The target is a DUF5685 family protein from Oscillibacter, possibly just one domain of it.

Target sequence: RAVDEPVRRRVLEQLLYHLGRWIYLVDAADDLVKDFRSGCYNPVALRYGLEQGLWTEESRRSFAATLDHSIHMMVTAYELWDFGVWTPVLEKTLYTGLFHVGKAVLDGTFRRGGNQRETQERST

Starting minibinder sequence: MSLRERLEKLKRKTFTGNLDDEEIMLDIAIEALNAFEDAVNGDDDDDDDDDKREMYFLYLEVFSPMLQFLYRQALQ

Predicted starting complex, target first:
């Protein structure tokens, strides 16, 4: 048990680091339109060169890959330790929940209410 | 007491790592996960998207302190 403490600690450090990075990016992406409208600095808009707080196809794809990488790093670390009774929460979050939130932010379903469904490609 | 209020009460306690604190944190995390899953899977085409957004971010507000709680346990 004492021999396993360094592994558990390192796993949790990786989870916290990559979760922190993931949350930072998601929060910034969620604020893109608001920050543009208010004239406020937004780190995601700057990094991806976004005009008017709007995604291009390439920037959206690149950003999504960046989010997913952080989740994959968390999953890799998570699989090194058995967290026992925490497993239902950890697994559902890391394998499904975070991906779902990231997608929803990128699809814009959180913003403005009521305009969410029409991001799907209508061929007309 | 709301989920957020229970979380803040737990965060203000002096961390002792005892079984009661662990049970409280786990209960909070499970409840937040269940609310999140209901929001994701709800039959809610007409539901308010602001309510879904609030449930998603509340879930993140629980998950991060949960990991910090686990990390503090690992340091002891």
């Amino acid at each position: 048990r004492a021999v396993d403490e360094p592994v558990r600690r390192r796993v949790l450090e990786q989870l916290l680091y990559h979760l922190g990075r993931w949350i930072y990016l998601v929060d910034a992406a969620d604020d893109l339109v608001k920050d543009f409208r208010s004239g406020c600095y937004n780190p995601v808009a700057l990094r991806y060169g976004l005009e008017q707080g709007l995604w291009t196809e390439e920037s959206r794809r690149s950003f999504a890959a960046t989010l997913d990488h952080s989740i994959h790093m968390m999953v890799t670390a998570y699989e090194l330790w058995d967290f026992g009774v925490w497993t239902p929460v950890l697994e559902k979050t890391l394998y499904t929940g975070l991906f779902h939130v990231g997608k929803a932010v990128l699809d814009g379903t959180f913003r403005r209410g009521g305009n969410q469904r029409e991001t799907q490609e209508r061929s007309t | 007491m709301s989920l957020r209020e229970r979380l803040e009460k737990l965060k203000r306690k002096t961390f002792t790592g005892n079984l009661d604190d662990e049970e409280i944190m786990l209960d909070i995390a499970i409840e937040a996960l269940n609310a999140f899953e209901d929001a994701v899977n709800g039959d809610d085409d007409d539901d308010d998207d602001d309510d879904k957004r609030e449930m998603y971010f509340l879930y993140l507000e629980v998950f991060s302190p949960m990991l910090q709680f686990l990390y503090r346990q690992a340091l002891q």

All structures and binding effects described here come from prediction rather than measurement.

Binder Leu70, in the third helix, rests against target Leu12 and Trp86. What does p.Leu70Met do to predicted binding?

Result: It weakens it, and the starting design remains the current lead. Methionine keeps both partners and also reaches target Leu90, so the contacts do not explain the loss.

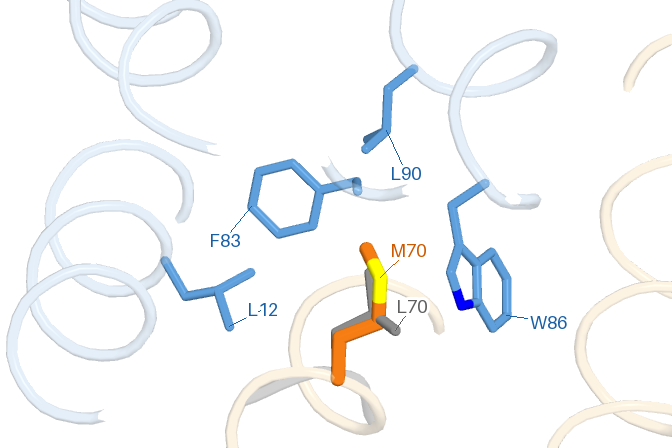
The p.Leu70Met site, with the old side chain gray, the new one orange, and target Leu12, Phe83, Trp86 and Leu90 blue. Dashes in these pictures mark polar contacts in a single prediction; the discussion ignores those that don't recur across predictions.

Ser64, in the same helix, only grazes target Leu19 and Ile23. What would you expect from p.Ser64Arg?

Result: Expect stronger binding, probably. Arginine settles against both residues, its long hydrocarbon stem likely covering a greasy surface that serine leaves open. This mutant becomes the current lead.

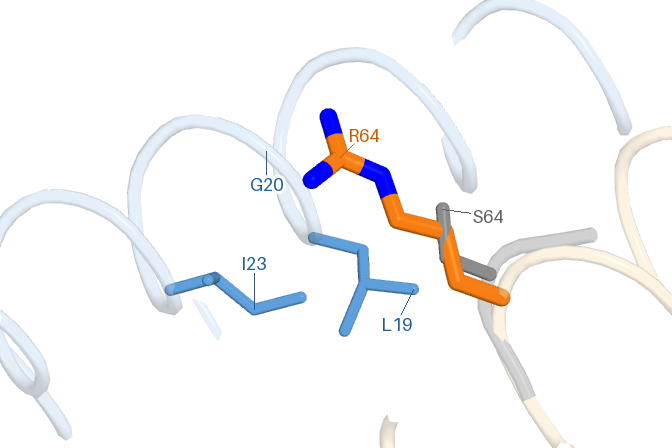
p.Ser64Arg beside target Leu19, Gly20 and Ile23.

With Arg64 in place, binder Leu70 still touches target Leu12 and Trp86. Does p.Leu70Met tend to improve or spoil binding here?

Result: It tends to spoil predicted binding and is dropped. Methionine adds target Phe83 this time, but its greater flexibility may offset the extra reach.

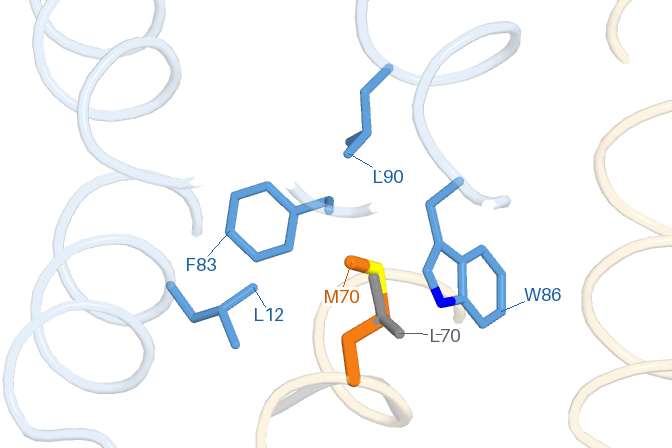
p.Leu70Met among target Leu12, Phe83, Trp86 and Leu90.

Asp50, in the binder's third helix, has no lasting contact with the target. What does p.Asp50Glu do?

Result: Nothing notable; predicted binding holds steady, and the current lead stands. The longer acid forms a salt bridge with target Arg112, but an exposed pairing with a loop may be worth little in water.

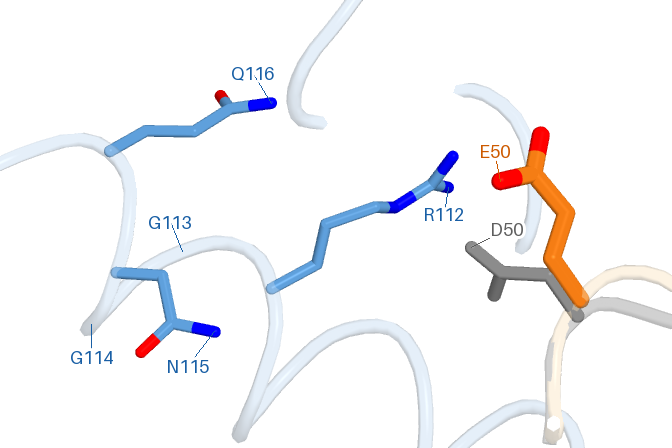
p.Asp50Glu near the target stretch from Arg112 to Gln116.

Phe15, in the binder's first helix, also lacks a stable target partner. What would you expect from p.Phe15Glu?

Result: Expect tighter binding, and this mutant takes over as the current lead. Glutamate makes no steady contact either, so the interface offers no explanation. Exchanging an aromatic ring for a charge may suit the binder's own surface.

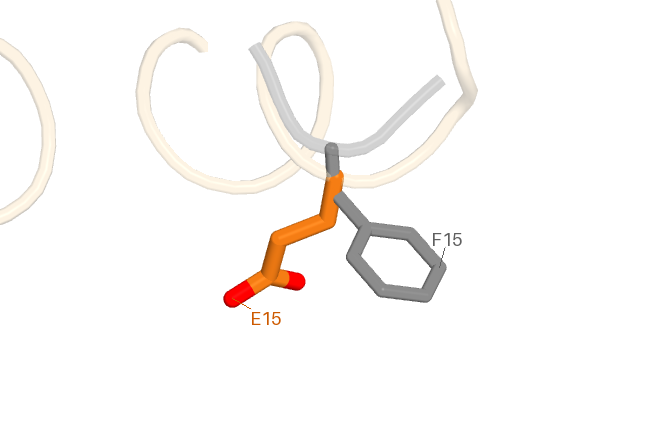
p.Phe15Glu, with no target residue close enough to draw.

Leu33, in the binder's second helix, lies against target Val89 and Lys92, while Leu70 meets target Leu12 and Trp86. Does p.Leu33Asp/p.Leu70Met help or harm?

Result: It harms predicted binding greatly, and neither mutation is kept. Asp33 retains its neighbors and forms a salt bridge with Lys92, Met70 adds target Phe83 and Leu90, and binder Arg53 leaves target Ala104 and Val105. A charge against Val89 could be costly, but this pair alone cannot assign blame.

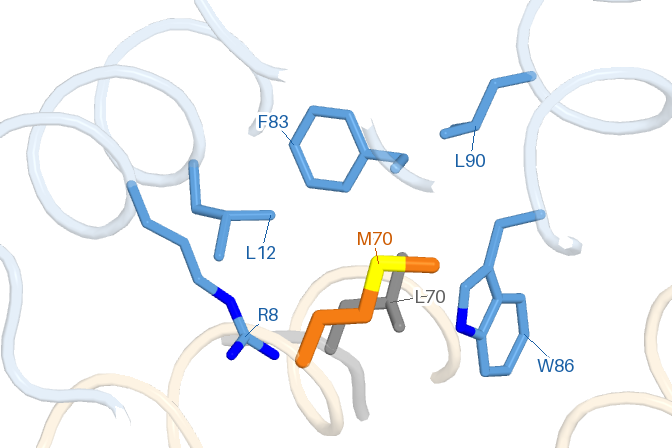
The p.Leu70Met half of the pair, with target Arg8, Leu12, Phe83, Trp86 and Leu90.

In the second helix, binder Ile30 brushes target Val89, and binder Val40 leans on target His100. What does p.Ile30Leu/p.Val40Asn do?

Result: It weakens modelled binding, so both are set aside. Leu30 meets Val89 more fully and Asn40 stays against His100. Asparagine is more polar than valine and a poor helix former, though either mutation could be responsible.

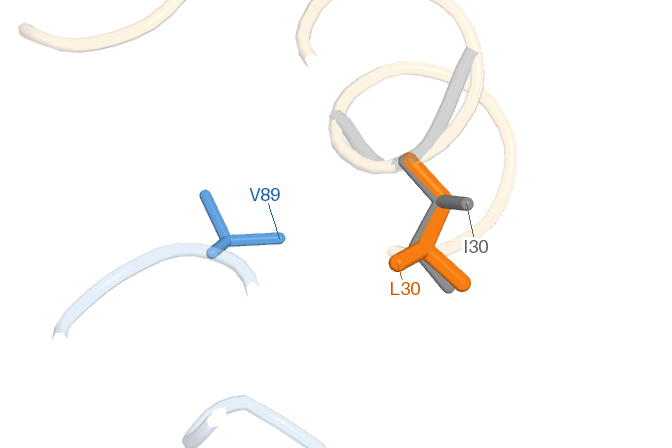
p.Ile30Leu next to target Val89.

Binder Glu37, in the second helix, forms a salt bridge with target Lys92, and Leu70 sits against target Leu12 and Trp86. What would you expect from p.Glu37Leu/p.Leu70Phe?

Result: Expect much weaker binding; the current lead is unchanged. Leu37 touches Lys92 but cannot pair with its charge, and Phe70 finds no new partner. Binder Gln68 gains target Leu16, while binder Ala29 loses target Val89 and Arg53 loses target Ala104 and Val105. The missing bridge, the bulkier ring or both may be at fault.

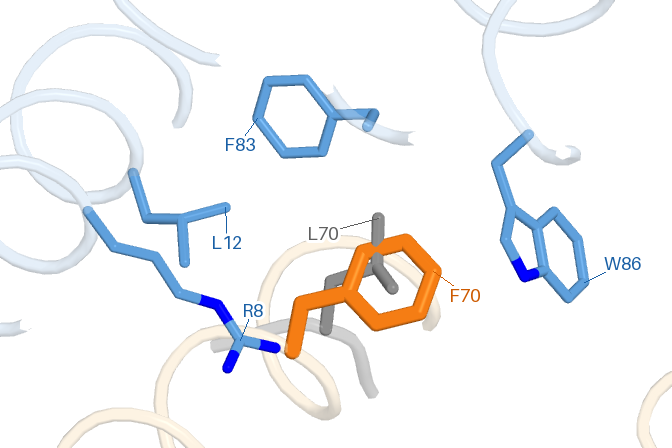
p.Leu70Phe with target Arg8, Leu12, Phe83 and Trp86.

The current lead carries Glu15 and Arg64, with Leu70 against target Leu12 and Trp86. Does p.Leu70Met alone improve or spoil this version?

Result: It seems to do neither in the predictions, and leucine stays. Methionine again reaches target Phe83. Binder Arg53 trades target Ala104 and Val105 for Phe110, which binder Tyr56 also meets, and binder Glu22 loses its hydrogen bond to Trp86. Across these backgrounds, methionine's extra reach appears to bring no advantage.

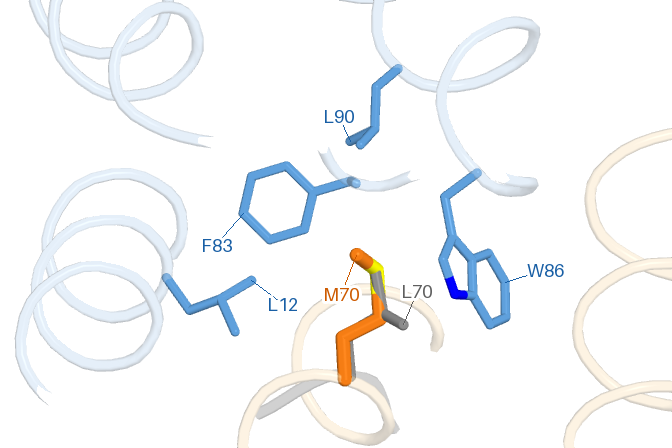
p.Leu70Met surrounded by target Leu12, Phe83, Trp86 and Leu90.

Binder Leu33 covers target Val89 and Lys92. What does p.Leu33Asp do by itself?

Result: It sharply weakens predicted binding and is discarded. The salt bridge to Lys92 forms, but binder Phe63 loses target Val89 and Arg53 loses target Ala104. Stripping water from a carboxylate beside valine probably costs more than the bridge repays. This mutation is enough to account for the earlier drop with p.Leu33Asp/p.Leu70Met.

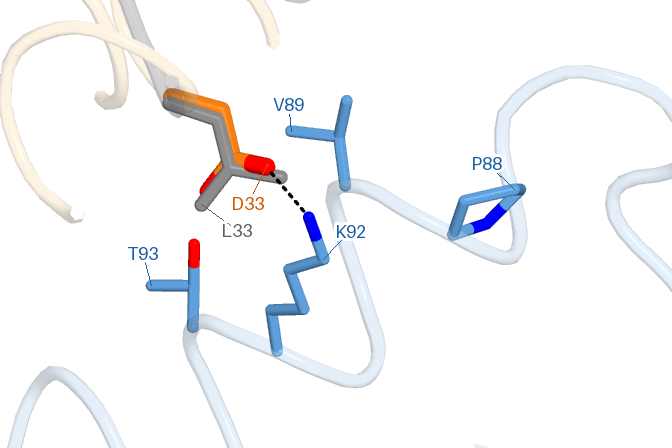
p.Leu33Asp facing target Pro88, Val89, Lys92 and Thr93.

Leu67, in the binder's third helix, nestles against target Leu15 and Leu16. What would you expect from p.Leu67Gln?

Result: Expect far weaker binding, so Leu67 stays. Glutamine abandons both leucines for target Leu19, and the binder shifts position. Some contacts appear elsewhere, but binder Arg53 loses its salt bridge to target Asp30. A polar amide likely cannot anchor the helix on this oily patch.

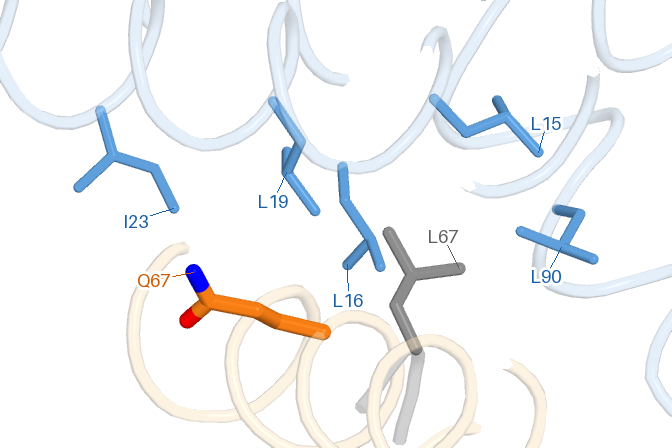
p.Leu67Gln among target Leu15, Leu16, Leu19, Ile23 and Leu90.

Along that helix, binder Pro65 has no consistent target contact, and Gln73 just skims target Arg8. Does p.Pro65Lys/p.Gln73Lys tend to improve or spoil binding?

Result: It tends to improve predicted binding, and both mutations enter the current lead. Neither lysine adds a contact. Elsewhere, binder Phe36 gains target His100, and binder Arg53 and Tyr56 gain target Phe110. Arg53 releases target Ala104 and Val105, and binder Glu22 loses its hydrogen bond to Trp86. Removing a mid-helix proline may steady the backbone, but the mutations are not tested separately.

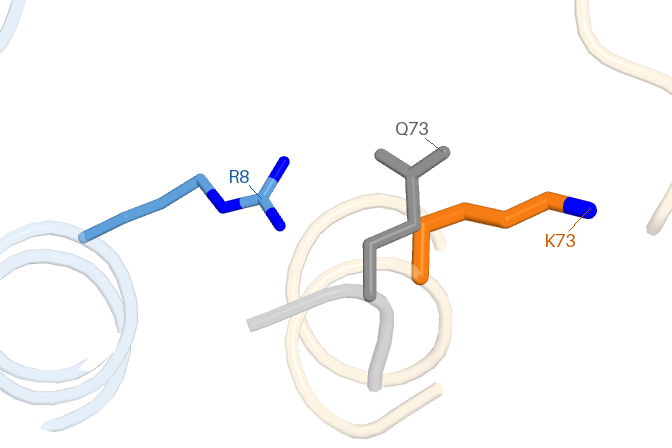
p.Gln73Lys near target Arg8.

Arg53, early in the binder's third helix, now pairs with target Asp30 and touches Phe110. What does p.Arg53Tyr do?

Result: Little; computed binding holds steady, and arginine is retained. Tyrosine hydrogen-bonds to the backbone of target Ala104 and joins binder Phe57 against target Val105. Binder Tyr56 loses target Phe110, and Leu60 loses target Val101. Gains and losses plausibly cancel.

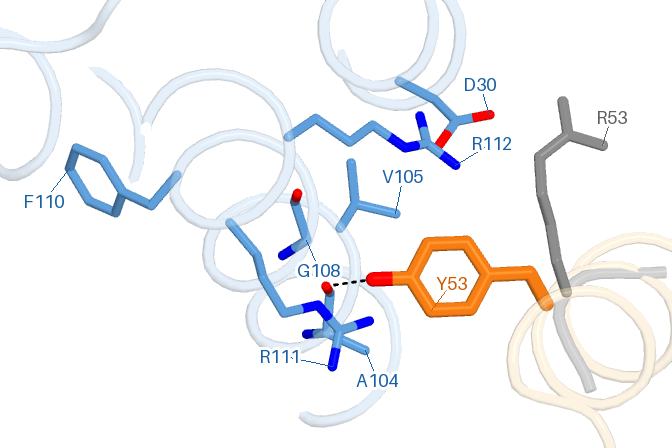
p.Arg53Tyr with target Asp30, Ala104, Val105 and Phe110.

Glu22, in the binder's second helix, lies against target Trp86. What would you expect from p.Glu22Met?

Result: Expect roughly unchanged binding, with no new lead. Methionine touches the same ring, and binder Arg53 gains a salt bridge to target Asp31. Either side chain's stem seems adequate beside this tryptophan.

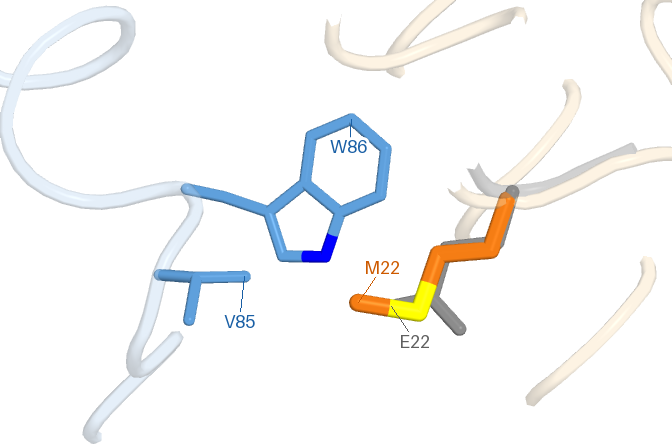
p.Glu22Met beside target Val85 and Trp86.

Tyr59, in the binder's third helix, both rests on and hydrogen-bonds to target Thr93. Does p.Tyr59Phe help or harm?

Result: Apparently neither, as modelled, and tyrosine stays. The ring remains on Thr93 without the hydrogen bond, while binder Phe36 loses target His100 and Leu60 loses target Val101. The hydroxyl seems to contribute little.

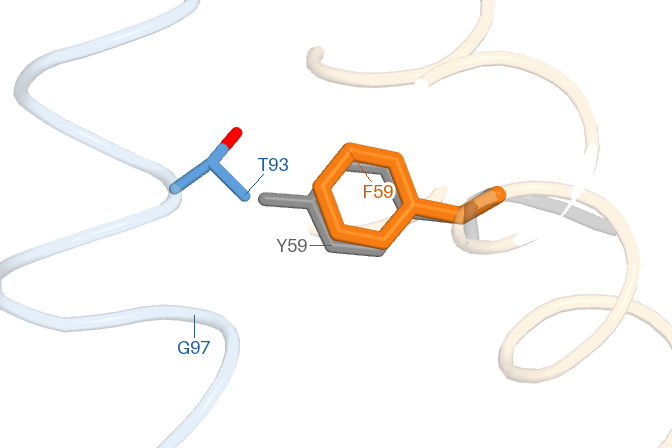
p.Tyr59Phe with target Thr93 and Gly97.

One turn along, binder Phe63 sits among target Leu19, Val89, Leu90, Thr93 and Leu94. What does p.Phe63Arg do?

Result: It severely weakens predicted binding and is rejected. The mutant cannot be placed reliably on the target, so its contacts are unknown. This largely hydrophobic pocket presumably cannot tolerate a buried charge.

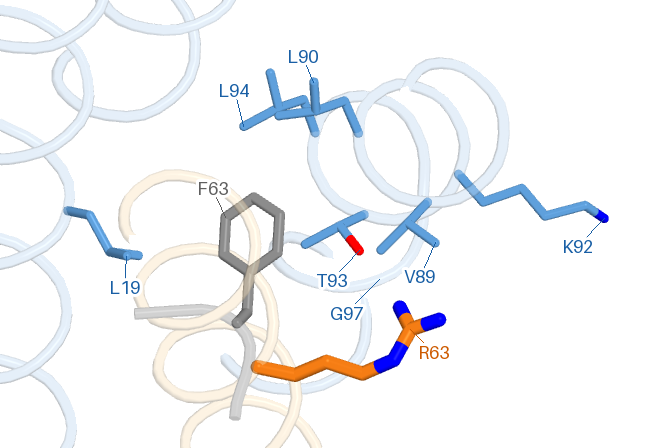
p.Phe63Arg laid onto the earlier design's pose, among target Leu19, Val89, Leu90, Thr93 and Leu94.

In the second helix, binder Leu33 contacts target Val89 and Lys92, and Phe36 spans target Gly97, His100 and Val101. What would you expect from p.Leu33Ala/p.Phe36Asn?

Result: Expect a large loss of binding; neither mutation is kept. Both smaller side chains lose touch with the target. Binder Val40, Arg53 and Tyr56 also give up contacts, although Glu22 regains its hydrogen bond and Leu60 reaches target Leu98. Lost hydrophobic cover is the likely cause, with each mutation's share unknown.

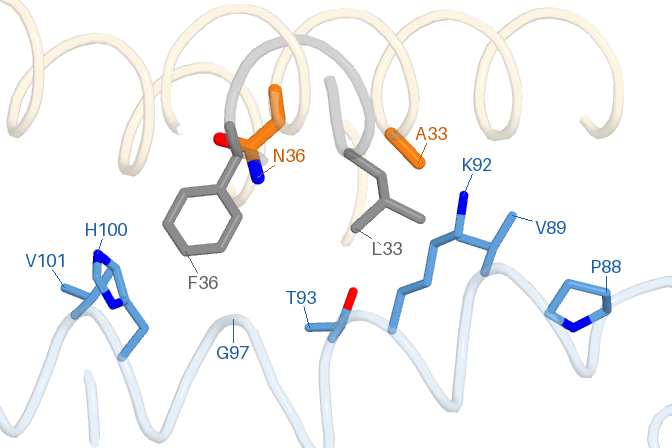
p.Leu33Ala/p.Phe36Asn opposite target Val89, Lys92, Gly97, His100 and Val101.

The best design overall carries p.Phe15Glu/p.Ser64Arg/p.Pro65Lys/p.Gln73Lys and is predicted to bind far better than the start, with a confidently modelled interface.

Final sequence: MSLRERLEKLKRKTETGNLDDEEIMLDIAIEALNAFEDAVNGDDDDDDDDDKREMYFLYLEVFRKMLQFLYRKALQ

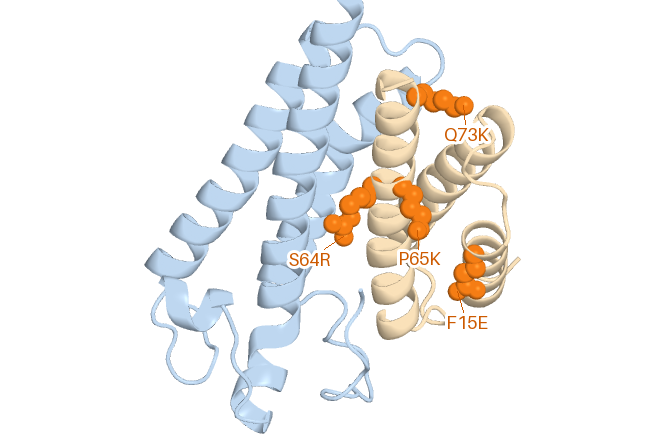
The final complex, with the target pale blue, the binder pale orange, and side chains that differ from the start as orange spheres.

Against this target, the predictions favor hydrophobic side chains on the binder's second and third helices: Phe63 in the pocket around target Leu19 and Leu90, Leu67 on target Leu15 and Leu16, and Leu33 over target Val89. Leucine is unbeaten at binder position 70, beside target Trp86. Binder Phe36 and the salt bridge from Glu37 to target Lys92 look worth keeping, though each is changed only in a pair.

They also favor arginine's long reach at binder position 64, glutamate at 15 away from the interface, and lysines at 65 and 73 together. Positions 22, 50, 53 and 59 tolerate the alternatives tried. Avoid putting charged or polar groups in place of the hydrophobic anchors, even when a salt bridge is on offer, and avoid shrinking positions 33 and 36 together.